This site on a DUF2750 domain-containing protein from Gammaproteobacteria poses a problem of mixed chemistry. It is built largely from loops, where hydrophobic side chains lie among charged groups and exposed backbone, all of which a helical minibinder must accommodate. Every structure and outcome here is computed by structure prediction, and none is measured.

Target: MTVELIGDRKFIHTIRDQDGVWVLLAGKEVYALPAECGRALPVWASSDEAEGFARKLNHQNNWSPVFVPLSNFLGTAWLGSPASQITDVLASPKYGHEALTYSAEELHAKLKT

Starting binder: MSFEEKRALAEREFERMMREFAYAFLALYFELKATRDEERRREILAEIAGLEENKRAKLREALGTGYITEELVRRLDERMRKIIERQLQ

This is the structural model for those sequences.
């Protein structure tokens, strides 16, 4: 409980401080996992973390870290509209490990201030 | 905080944890399905086994708290299993 809340605050503070998050792209495709009613989007606080995750994926897809400025991330292409179909966000996941997860609405609200 | 308030919090945290495991399993299963290299497949299977062991340990911890029932574990595990199976077809 307390440790989870500290980790939540550290992740939120980091992406606010750097004004954005890293995602994985291959061409126009965004790396995401299926969720119950949409997609779960992994995001990372650093490009090194995102790269480490990408190295575990099938190399045929050429996943690369791409920085998304916070204003865009809160916009309609990402968390700011249901059209993106993003319902969940995974915070700095390590491949093969469970990761702190937000609902997209929860994270959007936390970042909007 | 009352017992019922503590239980509600524990249940919400437990459900979140189960989703976190489900996403980790999905990532591994998708790569297993995509990978033809036998050495890489063995590595992914070992990661899956490790994640399963971690999940079992977390389930034992949750049951030991007295706030999480075996029925809730069964329901959430079945729900997550169905989601994974649907996505792998």
């Amino acid at each position: 409980m307390t440790v989870e809340l500290i980790g939540d605050r550290k992740f939120i503070h980091t992406i606010r401080d750097q004004d954005g998050v890293w995602v994985l792209l291959a061409g126009k495709e965004v790396y995401a996992l299926p969720a119950e009613c949409g997609r779960a989007l992994p995001v990372w606080a650093s490009s090194d973390e995102a790269e480490g995750f990408a190295r575990k994926l099938n190399h045929q897809n050429n996943w690369s870290p791409v920085f998304v400025p916070l204003s865009n991330f809160l916009g309609t292409a990402w968390l700011g509209s249901p059209a993106s179909q993003i319902t969940d966000v995974l915070a700095s996941p390590k491949y093969g490990h469970e990761a702190l997860t937000y609902s997209a609405e929860e994270l959007h609200a936390k970042l909007k201030t | 905080m009352s017992f019922e308030e503590k239980r509600a919090l524990a249940e919400r945290e437990f459900e979140r944890m189960m989703r976190e495991f489900a996403y980790a399993f999905l990532a591994l299963y998708f790569e297993l399905k995509a990978t033809r290299d036998e050495e890489r497949r063995r590595e992914i299977l070992a990661e899956i086994a490790g994640l399963e062991e971690n999940k079992r340990a977390k389930l034992r911890e949750a049951l030991g708290t007295g706030y999480i029932t075996e029925e809730l574990v069964r329901r959430l595990d079945e729900r997550m299993r169905k989601i994974i199976e649907r996505q792998l077809q």

Each round mutates the binder and compares the result with the parent sequence, the best design up to that point.

## Round 1

Glu20 to Ile replaces a helix 1 residue that lies against target Ala99, Leu100 and Thr101 and hydrogen-bonds to the Thr101 backbone, close to the like charge of target Glu4. The variant ranks far lower and is dropped. It has no reliably modelled binding arrangement, so the lost hydrogen bond is only a possible cause.

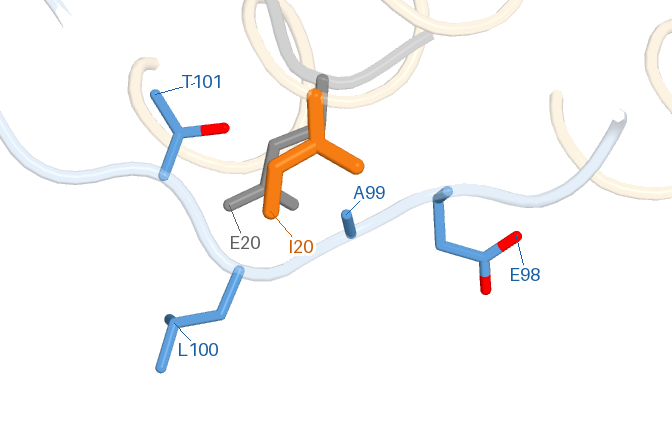
Glu20 to Ile, with the old side chain in gray, the new one in orange, and target Glu98, Ala99, Leu100 and Thr101 in blue. Throughout, dashed lines are the polar contacts of just the one model drawn; the text counts only contacts that most of the models share.

## Round 2

In helix 2, Glu47 to Phe changes a residue that only grazes target Tyr95 and Gly96. Predicted affinity is higher, and the mutation is kept. Phe47 rests against Tyr95, probably burying more nonpolar surface, while binder Arg40 gains a hydrogen bond to the same tyrosine.

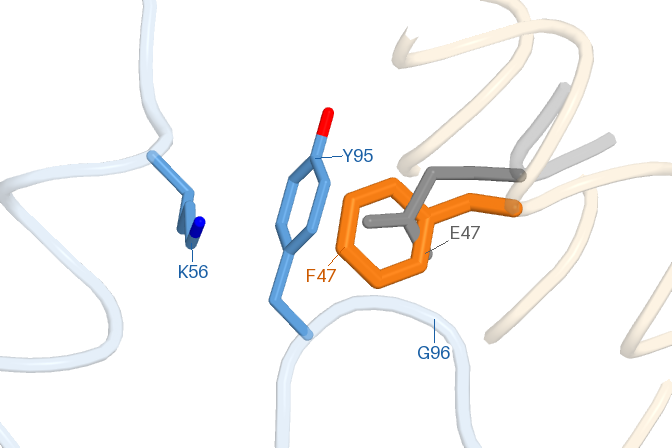
Glu47 to Phe beside target Lys56, Tyr95 and Gly96.

## Round 3

Phe21 to Asn removes a helix 1 ring that leans on target Glu98. This ranks lower, so Phe21 stays. Asn21 keeps the contact and adds a hydrogen bond, but the salt bridge from binder Arg16 to target Glu106 disappears. The new polar contacts may not repay that loss and the smaller nonpolar surface.

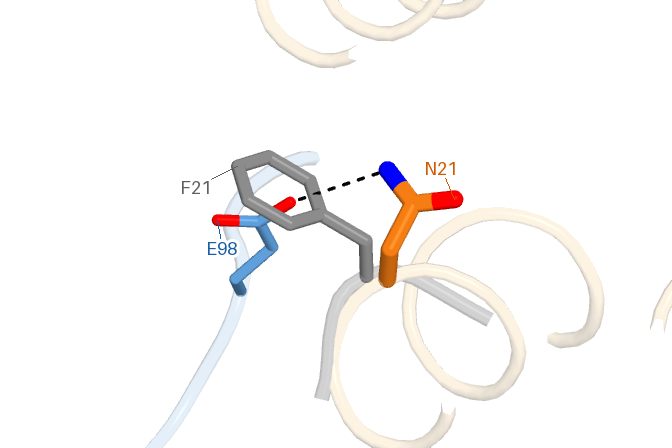
Phe21 to Asn next to target Glu98.

## Round 4

The mutation is Tyr23 to Arg, in helix 1. The tyrosine sits among target Leu33, Ala35, Ala40, Leu90 and Thr101 and hydrogen-bonds to target Asp88. Predicted affinity is much lower, and the parent sequence stands. Arg23 touches only Leu90 and forms no salt bridge with Asp88, suggesting that a flexible, charged chain suits this largely nonpolar patch poorly.

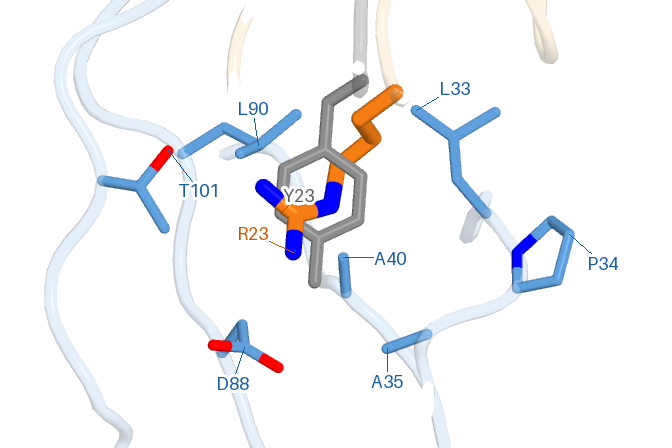
Tyr23 to Arg among target residues including Ala40, Asp88 and Leu90.

## Round 5

Tyr23 to Ile, at the same patch, is paired with Glu43 to Ala, at a helix 2 residue salt-bridged to target Lys56. The pair ranks far lower and is discarded. Ile23 reaches target Leu33, Ala40 and Leu90 but cannot hydrogen-bond to Asp88, and Ala43 has no lasting contact. Either missing polar link could contribute.

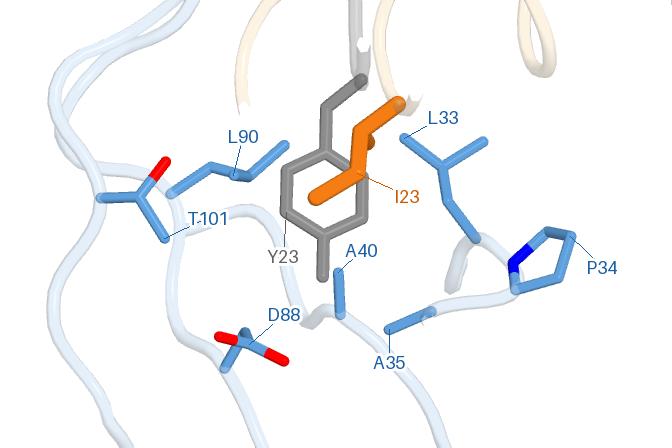
Tyr23 to Ile, with target Leu33, Ala40, Asp88 and Leu90 among its neighbours.

## Round 6

Glu31 to Asn comes with Asn54 to Arg. In helix 1, Glu31 touches target Leu57, Asn58 and Tyr95 and hydrogen-bonds to the Asn58 backbone; in helix 2, Asn54 hydrogen-bonds to target Glu98. The combination ranks higher and becomes the parent sequence.

Asn31 hydrogen-bonds to target Tyr95 and the backbone of Lys56 and Asn58. Arg54 forms a salt bridge with target Glu98, lies along His97 and bonds to the Gly96 backbone. An amide that can donate hydrogen bonds and a complementary charge are both plausible gains, but their shares cannot be separated.

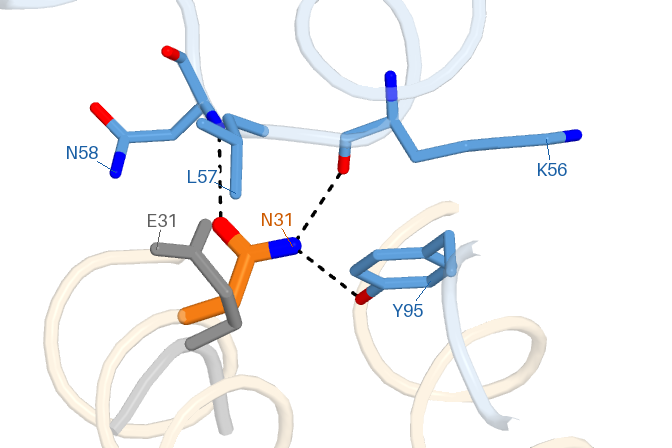
Glu31 to Asn with target Lys56, Leu57, Asn58 and Tyr95.

## Round 7

Lys58 to Arg alters a helix 2 residue at the fringe of target Glu98. Predicted affinity is essentially unchanged, and Lys58 remains. Arg58 makes a salt bridge with Glu98, perhaps adding little because binder Arg54 already pairs with that charge.

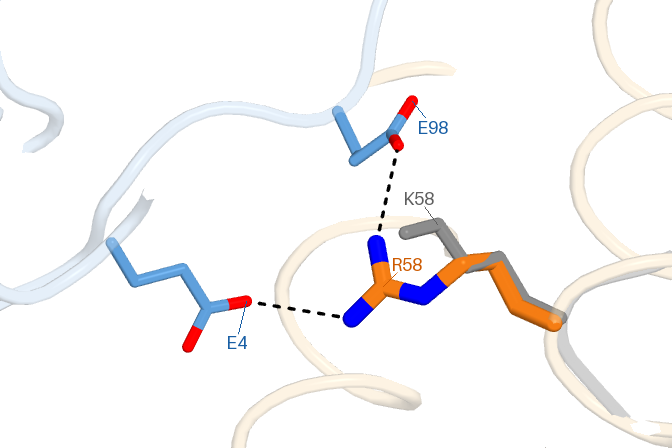
Lys58 to Arg near target Glu4 and Glu98.

## Round 8

Glu20 to Gln neutralizes the residue that sits near target Glu4 and bonds to the Thr101 backbone. The result ranks lower and is set aside. Gln20 touches target Glu98, Ala99 and Leu100 but loses the bond to Thr101, which seems to outweigh any relief from charge repulsion.

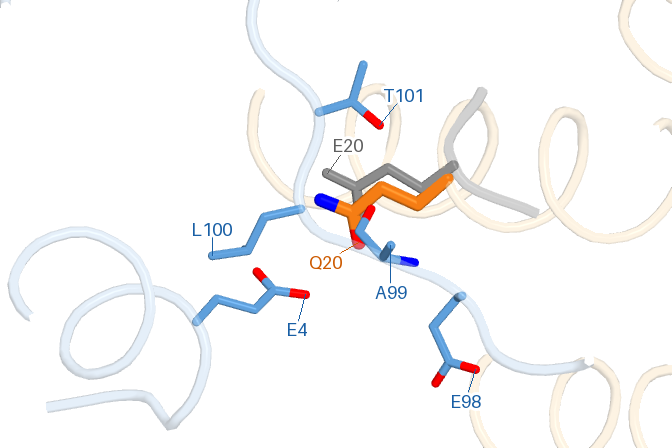
Glu20 to Gln with target Glu4 and the stretch from Glu98 to Thr101.

## Round 9

Ala24 to Leu enlarges a helix 1 residue that sits against target His97. Predicted affinity is far lower, so alanine is retained. The modelled complex is too uncertain to show new contacts, though leucine may simply be too big for the space.

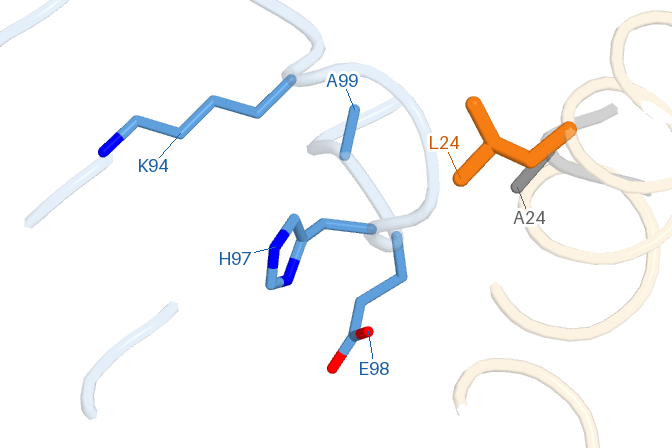
Ala24 to Leu beside target Lys94, His97, Glu98 and Ala99.

## Round 10

One turn along helix 1, Ala27 to Thr modifies a contact with target Leu33. The variant ranks about level with the parent sequence and is not adopted. Thr27 meets target Phe53 and Tyr95 instead, apparently an even trade.

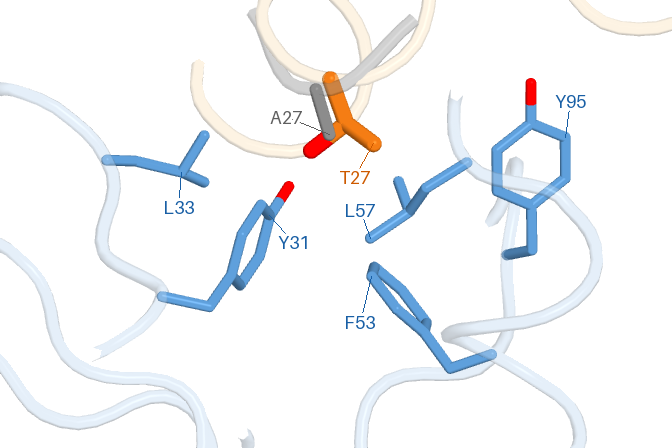
Ala27 to Thr among target Tyr31, Leu33, Phe53, Leu57 and Tyr95.

## Round 11

Ala27 to Trp and Leu28 to Thr change helix 1 neighbours, the first touching target Leu33 and the second target Tyr95 and Gly96. Together they rank much lower, and neither is kept. Trp27 reaches target Leu33, Phe53, Leu90, Pro93, Tyr95 and Ala99, while Thr28 only brushes Tyr95. Crowding by the large ring, loss of leucine packing, or both may be responsible.

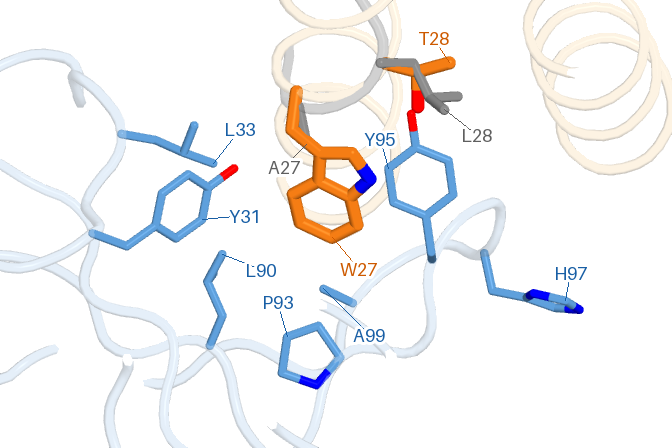
Ala27 to Trp and Leu28 to Thr with target residues including Leu33, Leu90, Pro93 and Tyr95.

## Round 12

Met80 to Tyr affects a helix 3 residue with no persistent target contact. The ranking hardly moves, and Met80 stays. Tyr80 also fails to engage the target, which probably explains the indifference.

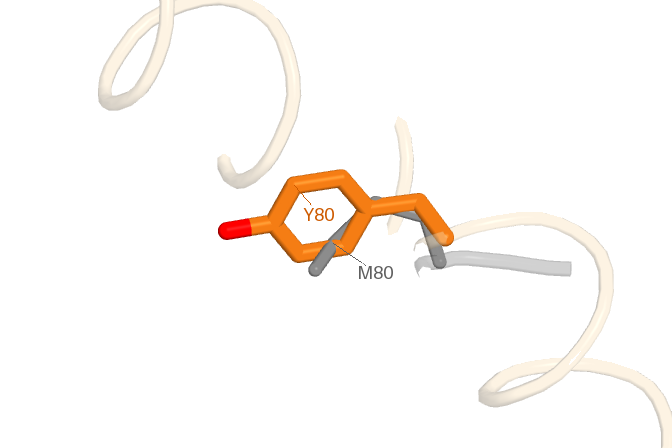
Met80 to Tyr, with no target residue near enough to draw.

## Round 13

Also in helix 3, Ile83 to Phe replaces a side chain resting on target Glu36. This mutation gives higher predicted affinity and joins the parent sequence. Phe83 covers target Ala35 as well as Glu36, so its broad ring likely buries more of that loop.

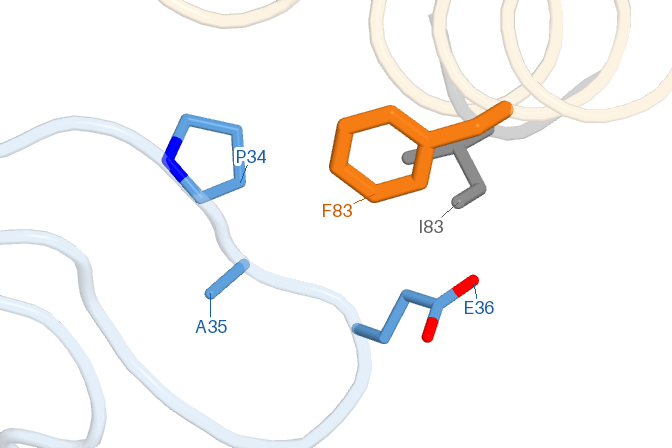
Ile83 to Phe beside target Pro34, Ala35 and Glu36.

## Round 14

Glu20 to Lys is combined with Asn31 to Ser. Glu20 hydrogen-bonds to the target's Thr101 backbone, and Asn31 to its Tyr95 and the backbone of Lys56 and Asn58. Predicted affinity is lower, and both mutations are dropped. Lys20 gains a salt bridge to target Glu4 and a backbone bond to Ala99 but leaves Thr101, while Ser31 keeps only the Tyr95 bond. The hydrogen bonds lost at either position could account for the decline.

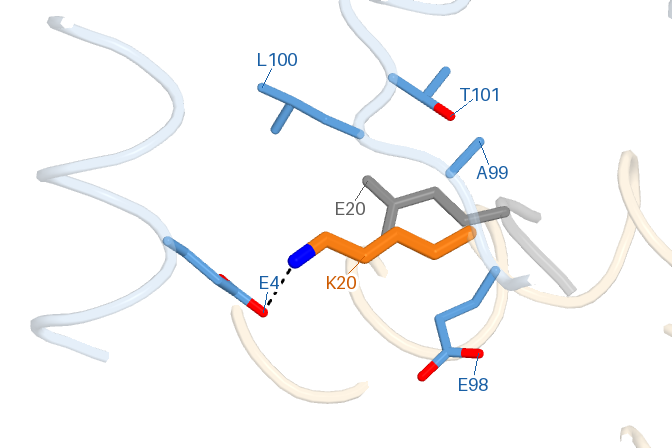
Glu20 to Lys with target Glu4, Glu98, Ala99, Leu100 and Thr101.

## Round 15

Arg79 to Leu swaps out the helix 3 salt-bridge partner of target Glu36. The variant ranks far below the parent sequence, which is retained. Leu79 makes no stable contact with the target, suggesting that the charge pair is an important anchor for this helix.

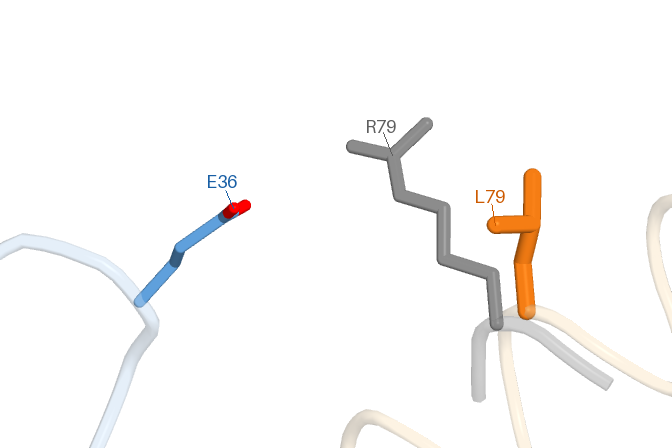
Arg79 to Leu near target Glu36.

## Round 16

Glu20 to Ser shortens the side chain lying along target Ala99, Leu100 and Thr101. Predicted affinity is about the same, and Glu20 stays. Ser20 hydrogen-bonds to Thr101 and the Ala99 backbone, while binder Arg16 picks up the Thr101 backbone and binder Arg19 pairs with target Asp88. These links may make up for the glutamate.

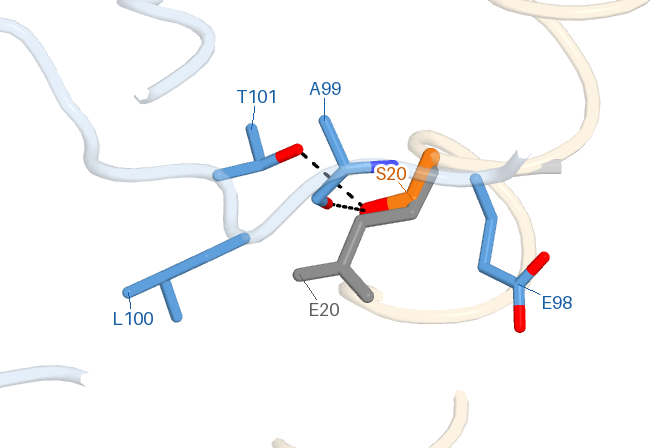
Glu20 to Ser alongside target Glu98, Ala99, Leu100 and Thr101.

## Round 17

Tyr23 to His puts a smaller ring where tyrosine touches target Ala35, Ala40, Leu90 and Thr101 and bonds to Asp88. It ranks lower and is not carried forward. His23 retains only Ala40 and Leu90, probably because it is too short to fill the patch and reach Asp88.

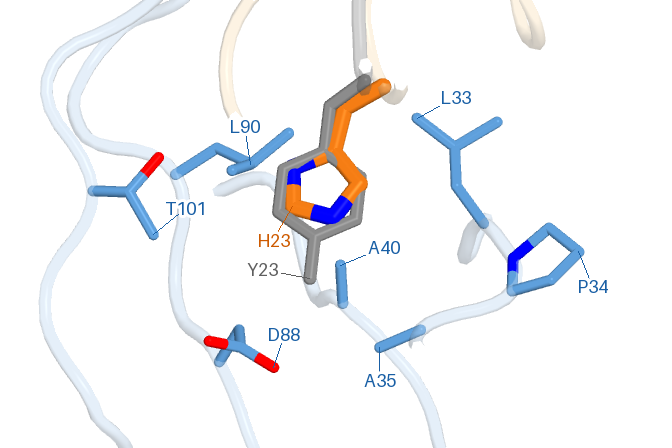
Tyr23 to His among target residues including Ala35, Ala40, Asp88 and Leu90.

## What the site asks of a binder

The best design overall carries Glu31 to Asn, Glu47 to Phe, Asn54 to Arg and Ile83 to Phe. It ranks far higher than the start, with a confidently predicted interface.

Final binder: MSFEEKRALAEREFERMMREFAYAFLALYFNLKATRDEERRREILAFIAGLEERKRAKLREALGTGYITEELVRRLDERMRKFIERQLQ

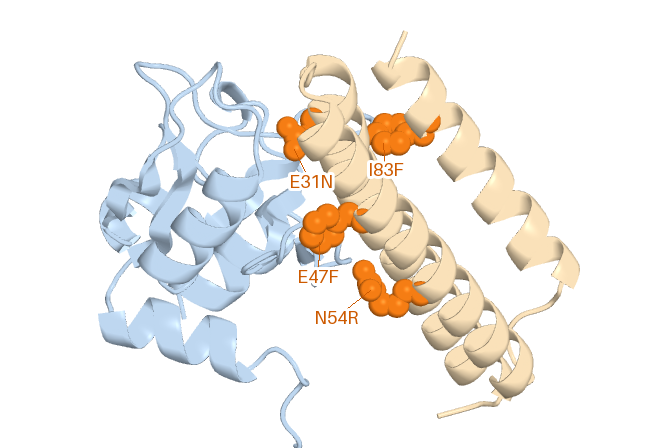
The final complex, with the target in pale blue, the binder in pale orange and the side chains that differ from the start as orange spheres.

Along binder helix 1, the predictions favor Tyr23, whose ring covers a nonpolar patch while its hydroxyl reaches target Asp88. Position 20 does best with a side chain that hydrogen-bonds to target Thr101, as Glu and Ser do. Small residues suit positions 24 (Ala) and 27 (Ala or Thr), beside the hydrophobic Phe21 and Leu28.

Around that core, they favor aromatic rings at binder position 47, against target Tyr95, and at 83, against target Ala35 and Glu36. Binder Arg79 supplies a positive partner for Glu36. Binder Asn31 and Arg54 are favored as a pair, the amide bonding to loop backbone and the arginine meeting target Glu98.

The predictions argue against bulk at binder position 24, against Trp27 combined with Thr28, and against giving up Phe21, Tyr23 or Arg79. Added contacts tend not to pay when they cost an existing anchor.